# Editing a minibinder against Sporomusa 8-oxo-dGTP diphosphatase

The binder covers an exposed strand edge and a neighboring, largely nonpolar helical surface on its target, 8-oxo-dGTP diphosphatase from Sporomusa.

Target sequence, possibly one domain of the protein: MKEVVAGLIKKNNKLLITRRTFPPELNGKWEFPGGKIEKNETPQQGLEREIFEELSMRVCAREHFMSVRHQHSRGPINLLFYWAEWVEGDAVLTDHDMFAWVDIHELNQYDLAPADAAVAQSLQIVSE

Starting binder, 79 residues: SDETMEGENGLKVTLSKDGNLEISYKDMLTLTMTKDDFKTDAKVLGGDVDDEEVLDKAFKKYAKSSVYISDLLAKELQQ

A model of the two together, with the target as the first chain:
Amino acid sequence: MKEVVAGLIKKNNKLLITRRTFPPELNGKWEFPGGKIEKNETPQQGLEREIFEELSMRVCAREHFMSVRHQHSRGPINLLFYWAEWVEGDAVLTDHDMFAWVDIHELNQYDLAPADAAVAQSLQIVSE
Amino acid sequence: SDETMEGENGLKVTLSKDGNLEISYKDMLTLTMTKDDFKTDAKVLGGDVDDEEVLDKAFKKYAKSSVYISDLLAKELQQ
């Protein structure tokens, strides 16, 4: 089973989401950014590395928020969502075509990928 | 011991006696949050939850509210 980490990256009480350009079935879907966890790293280390590689941004990973197991057409994926704090850097888009810093209560205005939509709904419920 | 609540569109919420919350939509998507995760999440989102009884109540309320995870998720999963 593939393990992926994604970050709930906070800056000024807003969260970072990015819009995908691939694969074709996810083109235009928004997500919390992250990537695959490599063999010799913790989820937090993987998140910090992936965010720097993808967005040229430094973040400090914190605690686990929740996990999502998703039966994807390409096989099951275990997504680990972690809190993170923005440290420095503006997002530099490479594989994504847009980004946004979004208040939790406004996340439902974005066309999030299925797993990320579920996480966004959980965030809104926990915040109440 | 375990409590299961069903929502619309095949959504299930299970609160285990051990404190794990599981939210599932059929066989496609399963979300898990532990009680420790919830405690941390509540603090991050602006709460200061010091009392274990208050925390337990809030977690159970969150579990019950989770059956309303929206039709948006059902739409996304039926592509």

All structures and binding effects here are computed rather than measured, reflecting a model's judgment of the interface. Each candidate is made from, and compared with, the working design, meaning the best so far. Edited residues belong to the binder, and the partners they touch belong to the target.

## Phenylalanine in place of Leu31

Leu31, on the binder's fourth strand, nestles against target Met66, Val68 and Ala118. How does an aromatic ring fare here?

Prediction: Binding is expected to weaken, and the model cannot place the binder reliably. The ring is probably too bulky, and Leu31 stays.

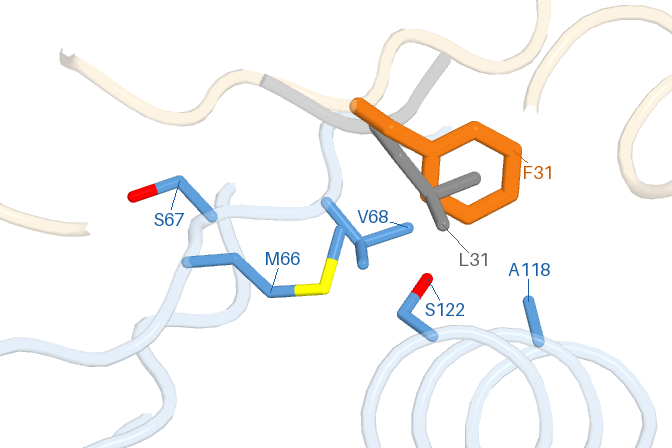
Phenylalanine (orange) in place of Leu31 (gray), with target Met66, Val68 and Ala118 in blue. In every panel, a dashed line is a polar contact in that particular model; the text goes by what most predictions agree on, which may be fewer bonds.

## Asparagine in place of Asp37

Asp37, in the first helix, hydrogen-bonds to target His64 and touches Phe65. What follows from removing its charge?

Prediction: This candidate is less likely to bind, by the model, and its position is uncertain. An acid may partner His64 better than an amide does.

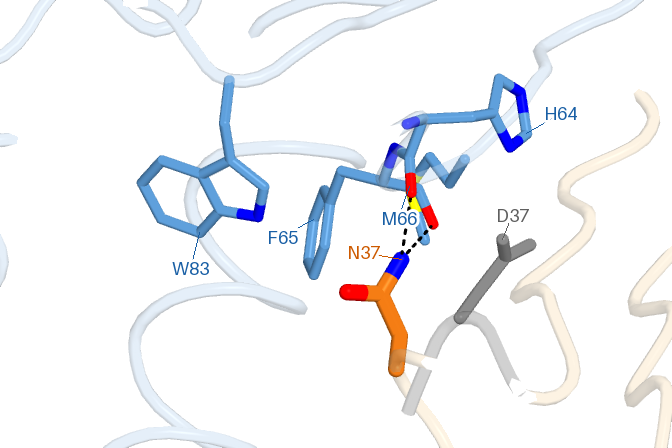
Asparagine in place of Asp37, near target His64 and Phe65.

## Leucine in place of Tyr68

Tyr68, in the second helix, only grazes target Gln121. Does exchanging its ring for leucine matter?

Prediction: Predicted binding is about the same. Leucine also just brushes Gln121, suggesting a peripheral position. The working design keeps tyrosine.

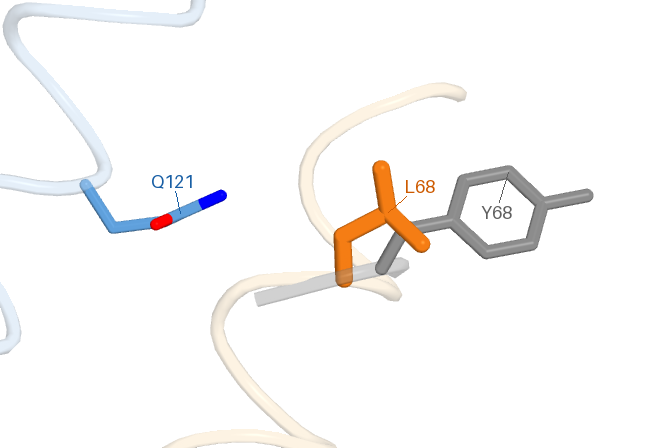
Leucine in place of Tyr68, near target Gln121.

## Arginine in place of Leu45, phenylalanine in place of Tyr68

Leu45, in the first helix, rests against target Trp83, Val126 and Ser127, while Tyr68 skims Gln121. What does this pair do?

Prediction: The predicted effect is negative, with no dependable placement. A charge in Leu45's largely nonpolar surroundings is a plausible cause, though neither edit is isolated.

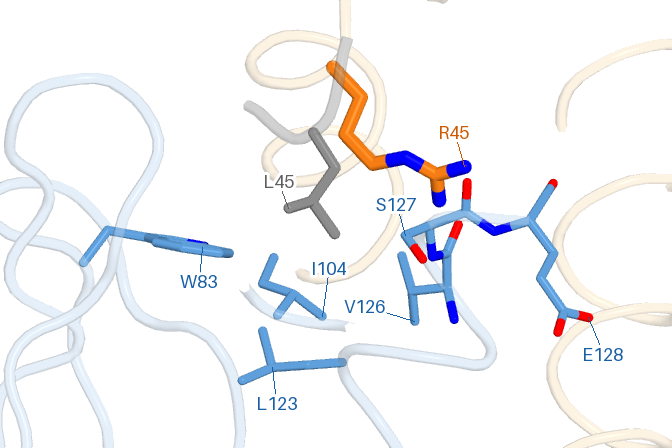
Arginine in place of Leu45, overlaid on the earlier design's pose, near target Trp83, Val126 and Ser127.

## Phenylalanine in place of Glu76

Glu76, in the second helix, forms a salt bridge with target Lys29, touches Pro114 and lies near the like-charged Asp111. How does a neutral ring compare?

Prediction: The edit is predicted to diminish binding and is dropped. No reliable complex emerges to explain why, but the rigid ring may fit poorly beside Pro114.

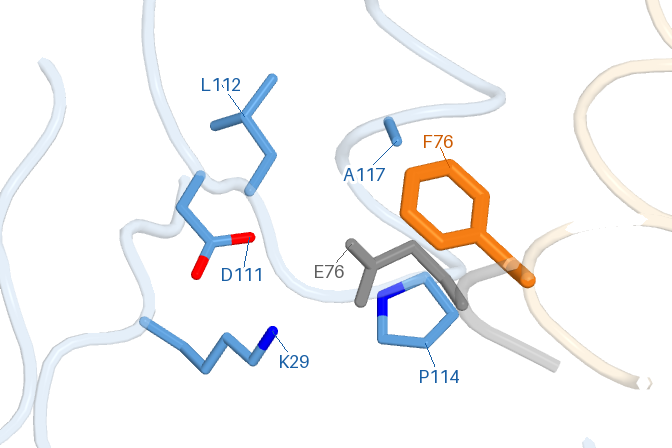
Phenylalanine in place of Glu76, near target Lys29, Asp111 and Pro114.

## Leucine in place of Met33, asparagine in place of Asp41, phenylalanine in place of Leu73

Met33, on the fourth strand, touches target Phe65 and Met66. In the helices, Asp41 meets Phe65 and hydrogen-bonds to Trp83, while Leu73 touches Ala118. What happens when all three change?

Prediction: Predicted binding is weaker, and the arrangement is uncertain. Any of the three edits could be responsible, and none is kept.

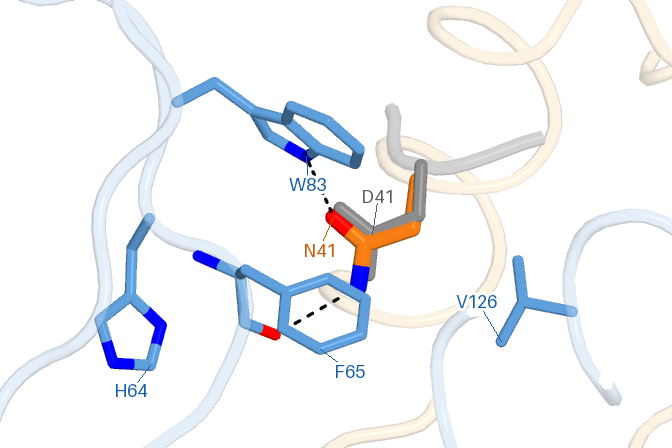
Asparagine in place of Asp41, near target Phe65 and Trp83.

## Leucine in place of Asp37, tryptophan in place of Ala42, lysine in place of Ser65

Across the binder's helices, Asp37 hydrogen-bonds to target His64, Ala42 grazes Val126 and Ser65 touches Ile125. How do larger side chains fare?

Prediction: The model finds binding less likely and gives no trustworthy pose. Losing the acid or crowding the interface might contribute, but the effects cannot be separated.

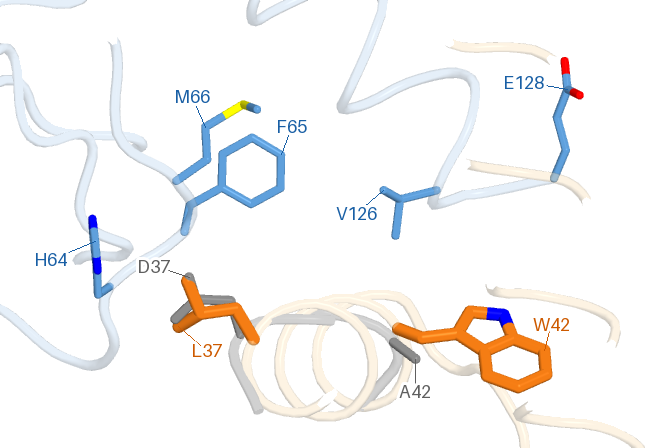
Leucine in place of Asp37 and tryptophan in place of Ala42, near target His64, Phe65 and Val126.

## Serine in place of Asp41

Asp41, in the first helix, lies against target Phe65 and hydrogen-bonds to Trp83. What does a smaller, neutral residue do?

Prediction: The edit is predicted to strengthen binding and enters the working design. Serine keeps the hydrogen bond and contacts both rings, while binder Leu45 now reaches target Ile104. Its small size probably lets the helix settle closer.

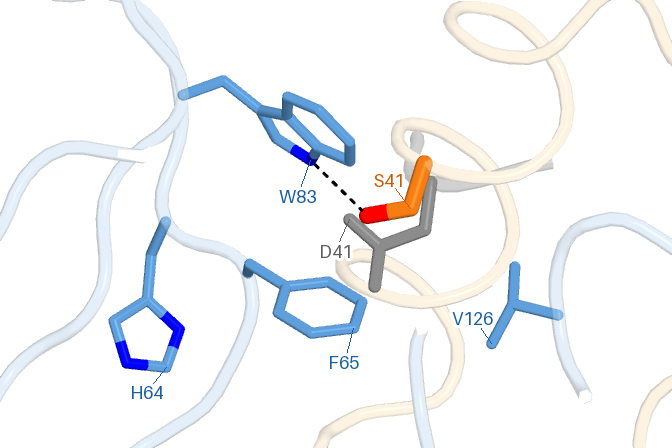
Serine in place of Asp41, near target Phe65 and Trp83.

## Alanine in place of Met28, asparagine in place of Ser41, glutamine in place of Leu77

Met28, on the fourth strand, pairs backbones with target Gln71. Ser41 meets Phe65 and Trp83, and Leu77, in the second helix, touches Pro114. What is the combined effect?

Prediction: Predicted binding is far weaker, with no settled placement. Crowding at position 41 or lost nonpolar contact at 77 could contribute, but this candidate isolates neither.

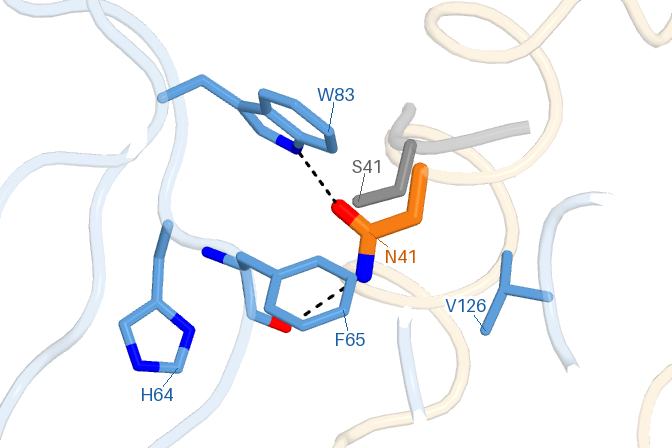
Asparagine in place of Ser41, near target Phe65 and Trp83.

## Tryptophan in place of Met33

The flexible Met33 lies against target Phe65 and Met66. How does a broad double ring compare?

Prediction: The predicted effect is negative, and the binder's position becomes uncertain. Tryptophan may overfill the space, and methionine stays.

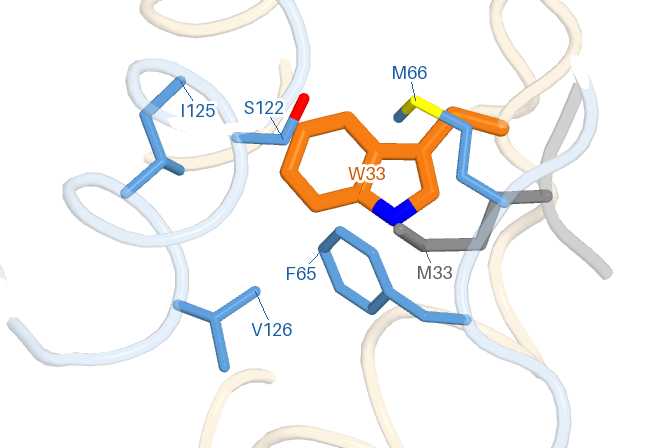
Tryptophan in place of Met33, near target Phe65 and Met66.

## Phenylalanine in place of Tyr62

Tyr62, in the second helix, hydrogen-bonds to target Ser122 and leans on Ile125 and Val126. What does removing its hydroxyl do?

Prediction: The edit is predicted to boost binding and is carried forward. The ring still touches all three residues without the hydrogen bond, although binder Ile69 loses target Ile125 and binder Leu77 loses Pro114. This mostly nonpolar patch may prefer not to bury a hydroxyl.

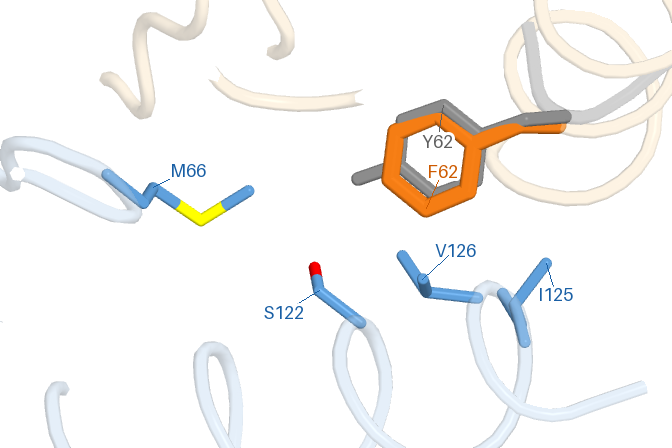
Phenylalanine in place of Tyr62, near target Ser122, Ile125 and Val126.

## Proline in place of Leu31, isoleucine in place of both Val44 and Leu45

Leu31 touches target Met66, Val68 and Ala118. Val44 meets Trp83 and makes a backbone hydrogen bond to Lys10, while Leu45 contacts Trp83, Ile104, Val126 and Ser127. How does this trio fare?

Prediction: The candidate is far less likely to bind, by the model, and lacks a reliable pose. Proline, which has no backbone NH and distorts strands, is a suspect, though the isoleucines may contribute.

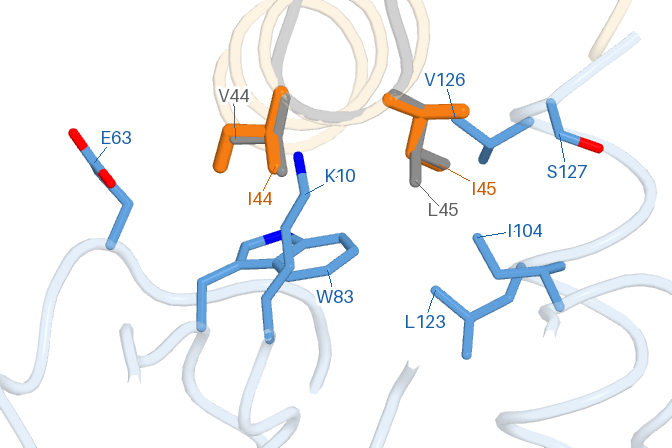
Isoleucine in place of Val44 and Leu45, near target Lys10, Trp83 and Ile104.

## Threonine in place of Ser65

Ser65, in the second helix, sits against target Ile125. What does an extra methyl group do?

Prediction: Predicted binding is weaker, so serine stays. Threonine still touches Ile125, and binder Leu29 gains target Val68, so the contacts do not explain the result.

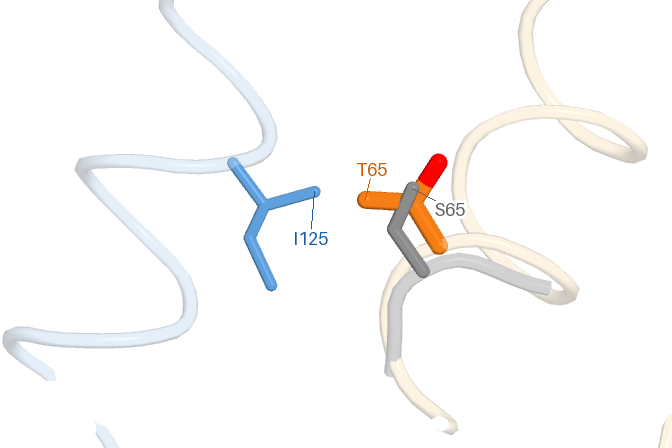
Threonine in place of Ser65, near target Ile125.

## Asparagine in place of Ser41

Ser41 contacts target Phe65 and Trp83, hydrogen-bonding to the latter. What does asparagine do on its own?

Prediction: It is predicted to weaken binding greatly. Asparagine keeps the Trp83 hydrogen bond and adds one to the Phe65 backbone, but binder Asp37 loses its packing against His64 and Phe65, and binder Leu45 loses Ile104. The larger side chain probably displaces the helix.

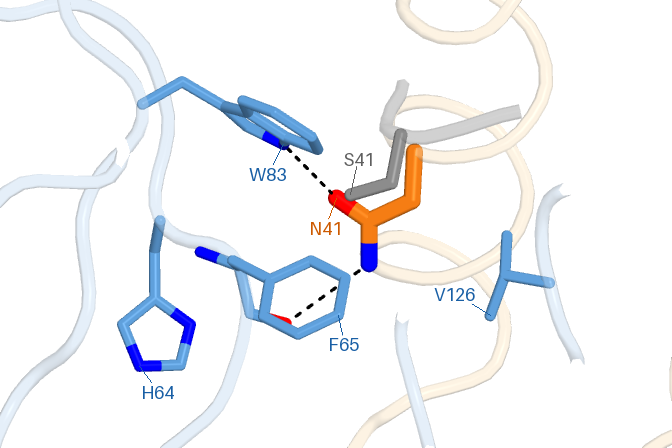
Asparagine in place of Ser41, near target His64, Phe65 and Trp83.

## Leucine in place of both Ile69 and Glu76

In the second helix, Ile69 now only brushes target Gln121. Glu76 pairs with Lys29, near Asp111 and against Pro114. What do two leucines do?

Prediction: The predicted effect is positive, and both join the working design. Leu69 rests on Gln121, while Leu76 and binder Leu77 touch Pro114. Better packing and less charge repulsion may outweigh the lost salt bridge, though neither edit can be credited alone.

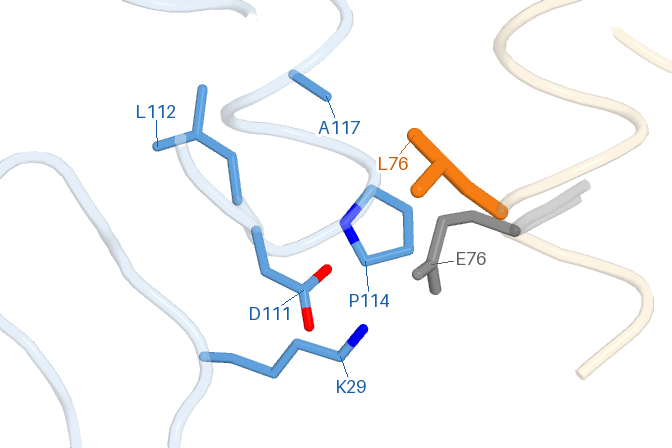
Leucine in place of Glu76, near target Lys29, Asp111 and Pro114.

## Isoleucine in place of Thr30

Thr30, on the fourth strand, pairs backbones with target Arg69. Does its side chain matter?

Prediction: The edit is predicted to diminish binding and is dropped. The Arg69 pairing holds and the binder's helices gain contacts, but binder Met28 loses its backbone bond to Gln71, Leu29 loses His70 and Leu31 loses Val68. The strand may sit less snugly.

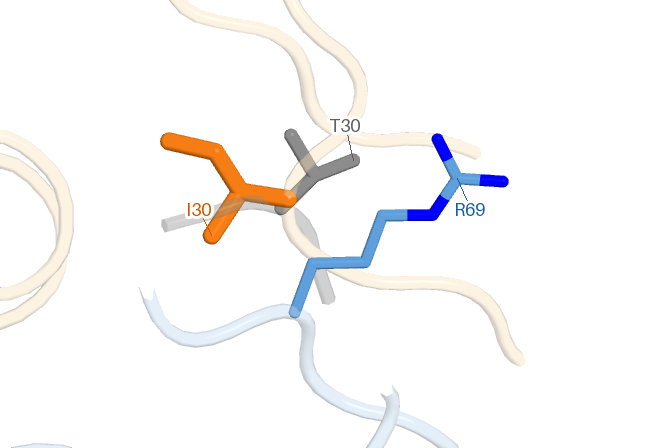
Isoleucine in place of Thr30, near target Arg69.

## Alanine in place of Ser24

Ser24, on the third strand, makes no consistent contact with the target. What follows from removing its hydroxyl?

Prediction: Predicted binding is stronger, and alanine is kept. It too lacks a steady target partner, although binder Leu69 gains Ala118. The effect is presumably indirect, perhaps through the binder's own packing.

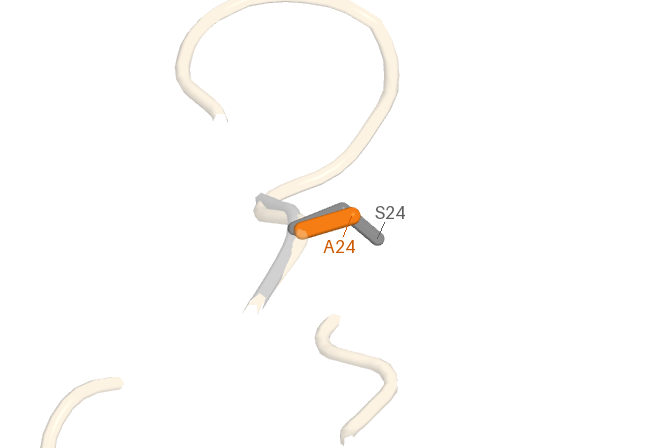
Alanine in place of Ser24, with no target residue close enough to draw.

## Methionine in place of Leu29, glutamate in place of Asp37, methionine in place of Ala42

Leu29, on the fourth strand, touches target Val68. Asp37 hydrogen-bonds to His64 and meets Phe65, while Ala42 skims Val126. How do longer side chains fare?

Prediction: This candidate is more likely to bind, by the model, and all three edits are kept. Met29 spans Val68, His70, Pro114 and Ala115. Glu37 keeps the His64 bond but leaves Phe65, Met42 still only skims Val126, and binder Leu45 gains contact with Ile104. Met29's reach may help, but its share is not isolated.

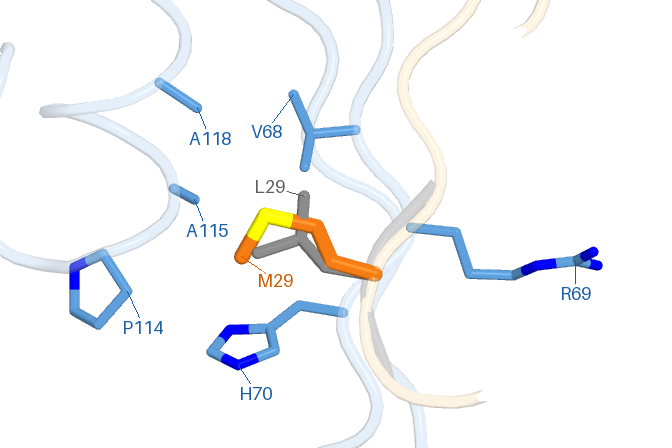
Methionine in place of Leu29, near target Val68, His70, Pro114 and Ala115.

## The final design

This last candidate is the best overall, with a confidently modelled interface and far stronger predicted binding than the start. It carries Ala24, Met29, Glu37, Ser41, Met42, Phe62, Leu69 and Leu76.

Final sequence: SDETMEGENGLKVTLSKDGNLEIAYKDMMTLTMTKDEFKTSMKVLGGDVDDEEVLDKAFKKFAKSSVYLSDLLAKLLQQ

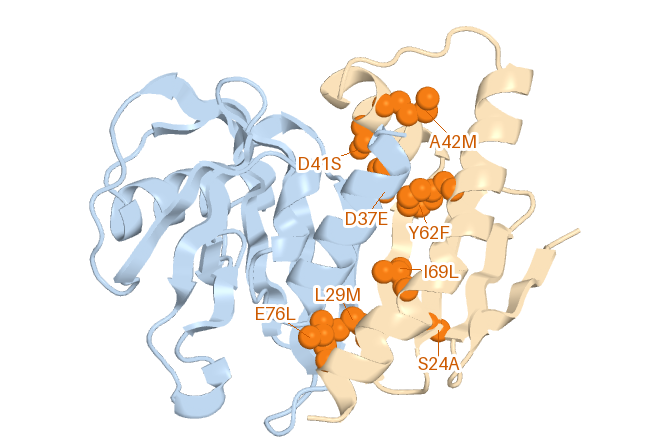
The final complex, with the target pale blue, the binder pale orange and side chains that differ from the start as orange spheres.

## What this target wants from a binder

The predictions favor a strand whose positions 28, 30 and 32 pair backbones with target Gln71, Arg69 and Ser67, with flexible nonpolar side chains at 29, 31 and 33. In the first helix, they favor an acid at 37 beside target His64, a small serine at 41 against Phe65 and Trp83, and leucine at 45. In the second, they favor phenylalanine at 62 and serine at 65 by target Ile125, plus leucines at 69 and 76, tested together, by Gln121 and Pro114. Alanine is preferred at binder position 24, away from the interface.

They disfavor aromatic rings at binder positions 31, 33 and 76, asparagine at 37 or 41, isoleucine at 30 and threonine at 65. Proline at 31 and arginine at 45 are suspect, though seen only in combinations. On this surface, a close fit appears to matter more than an extra hydrogen bond.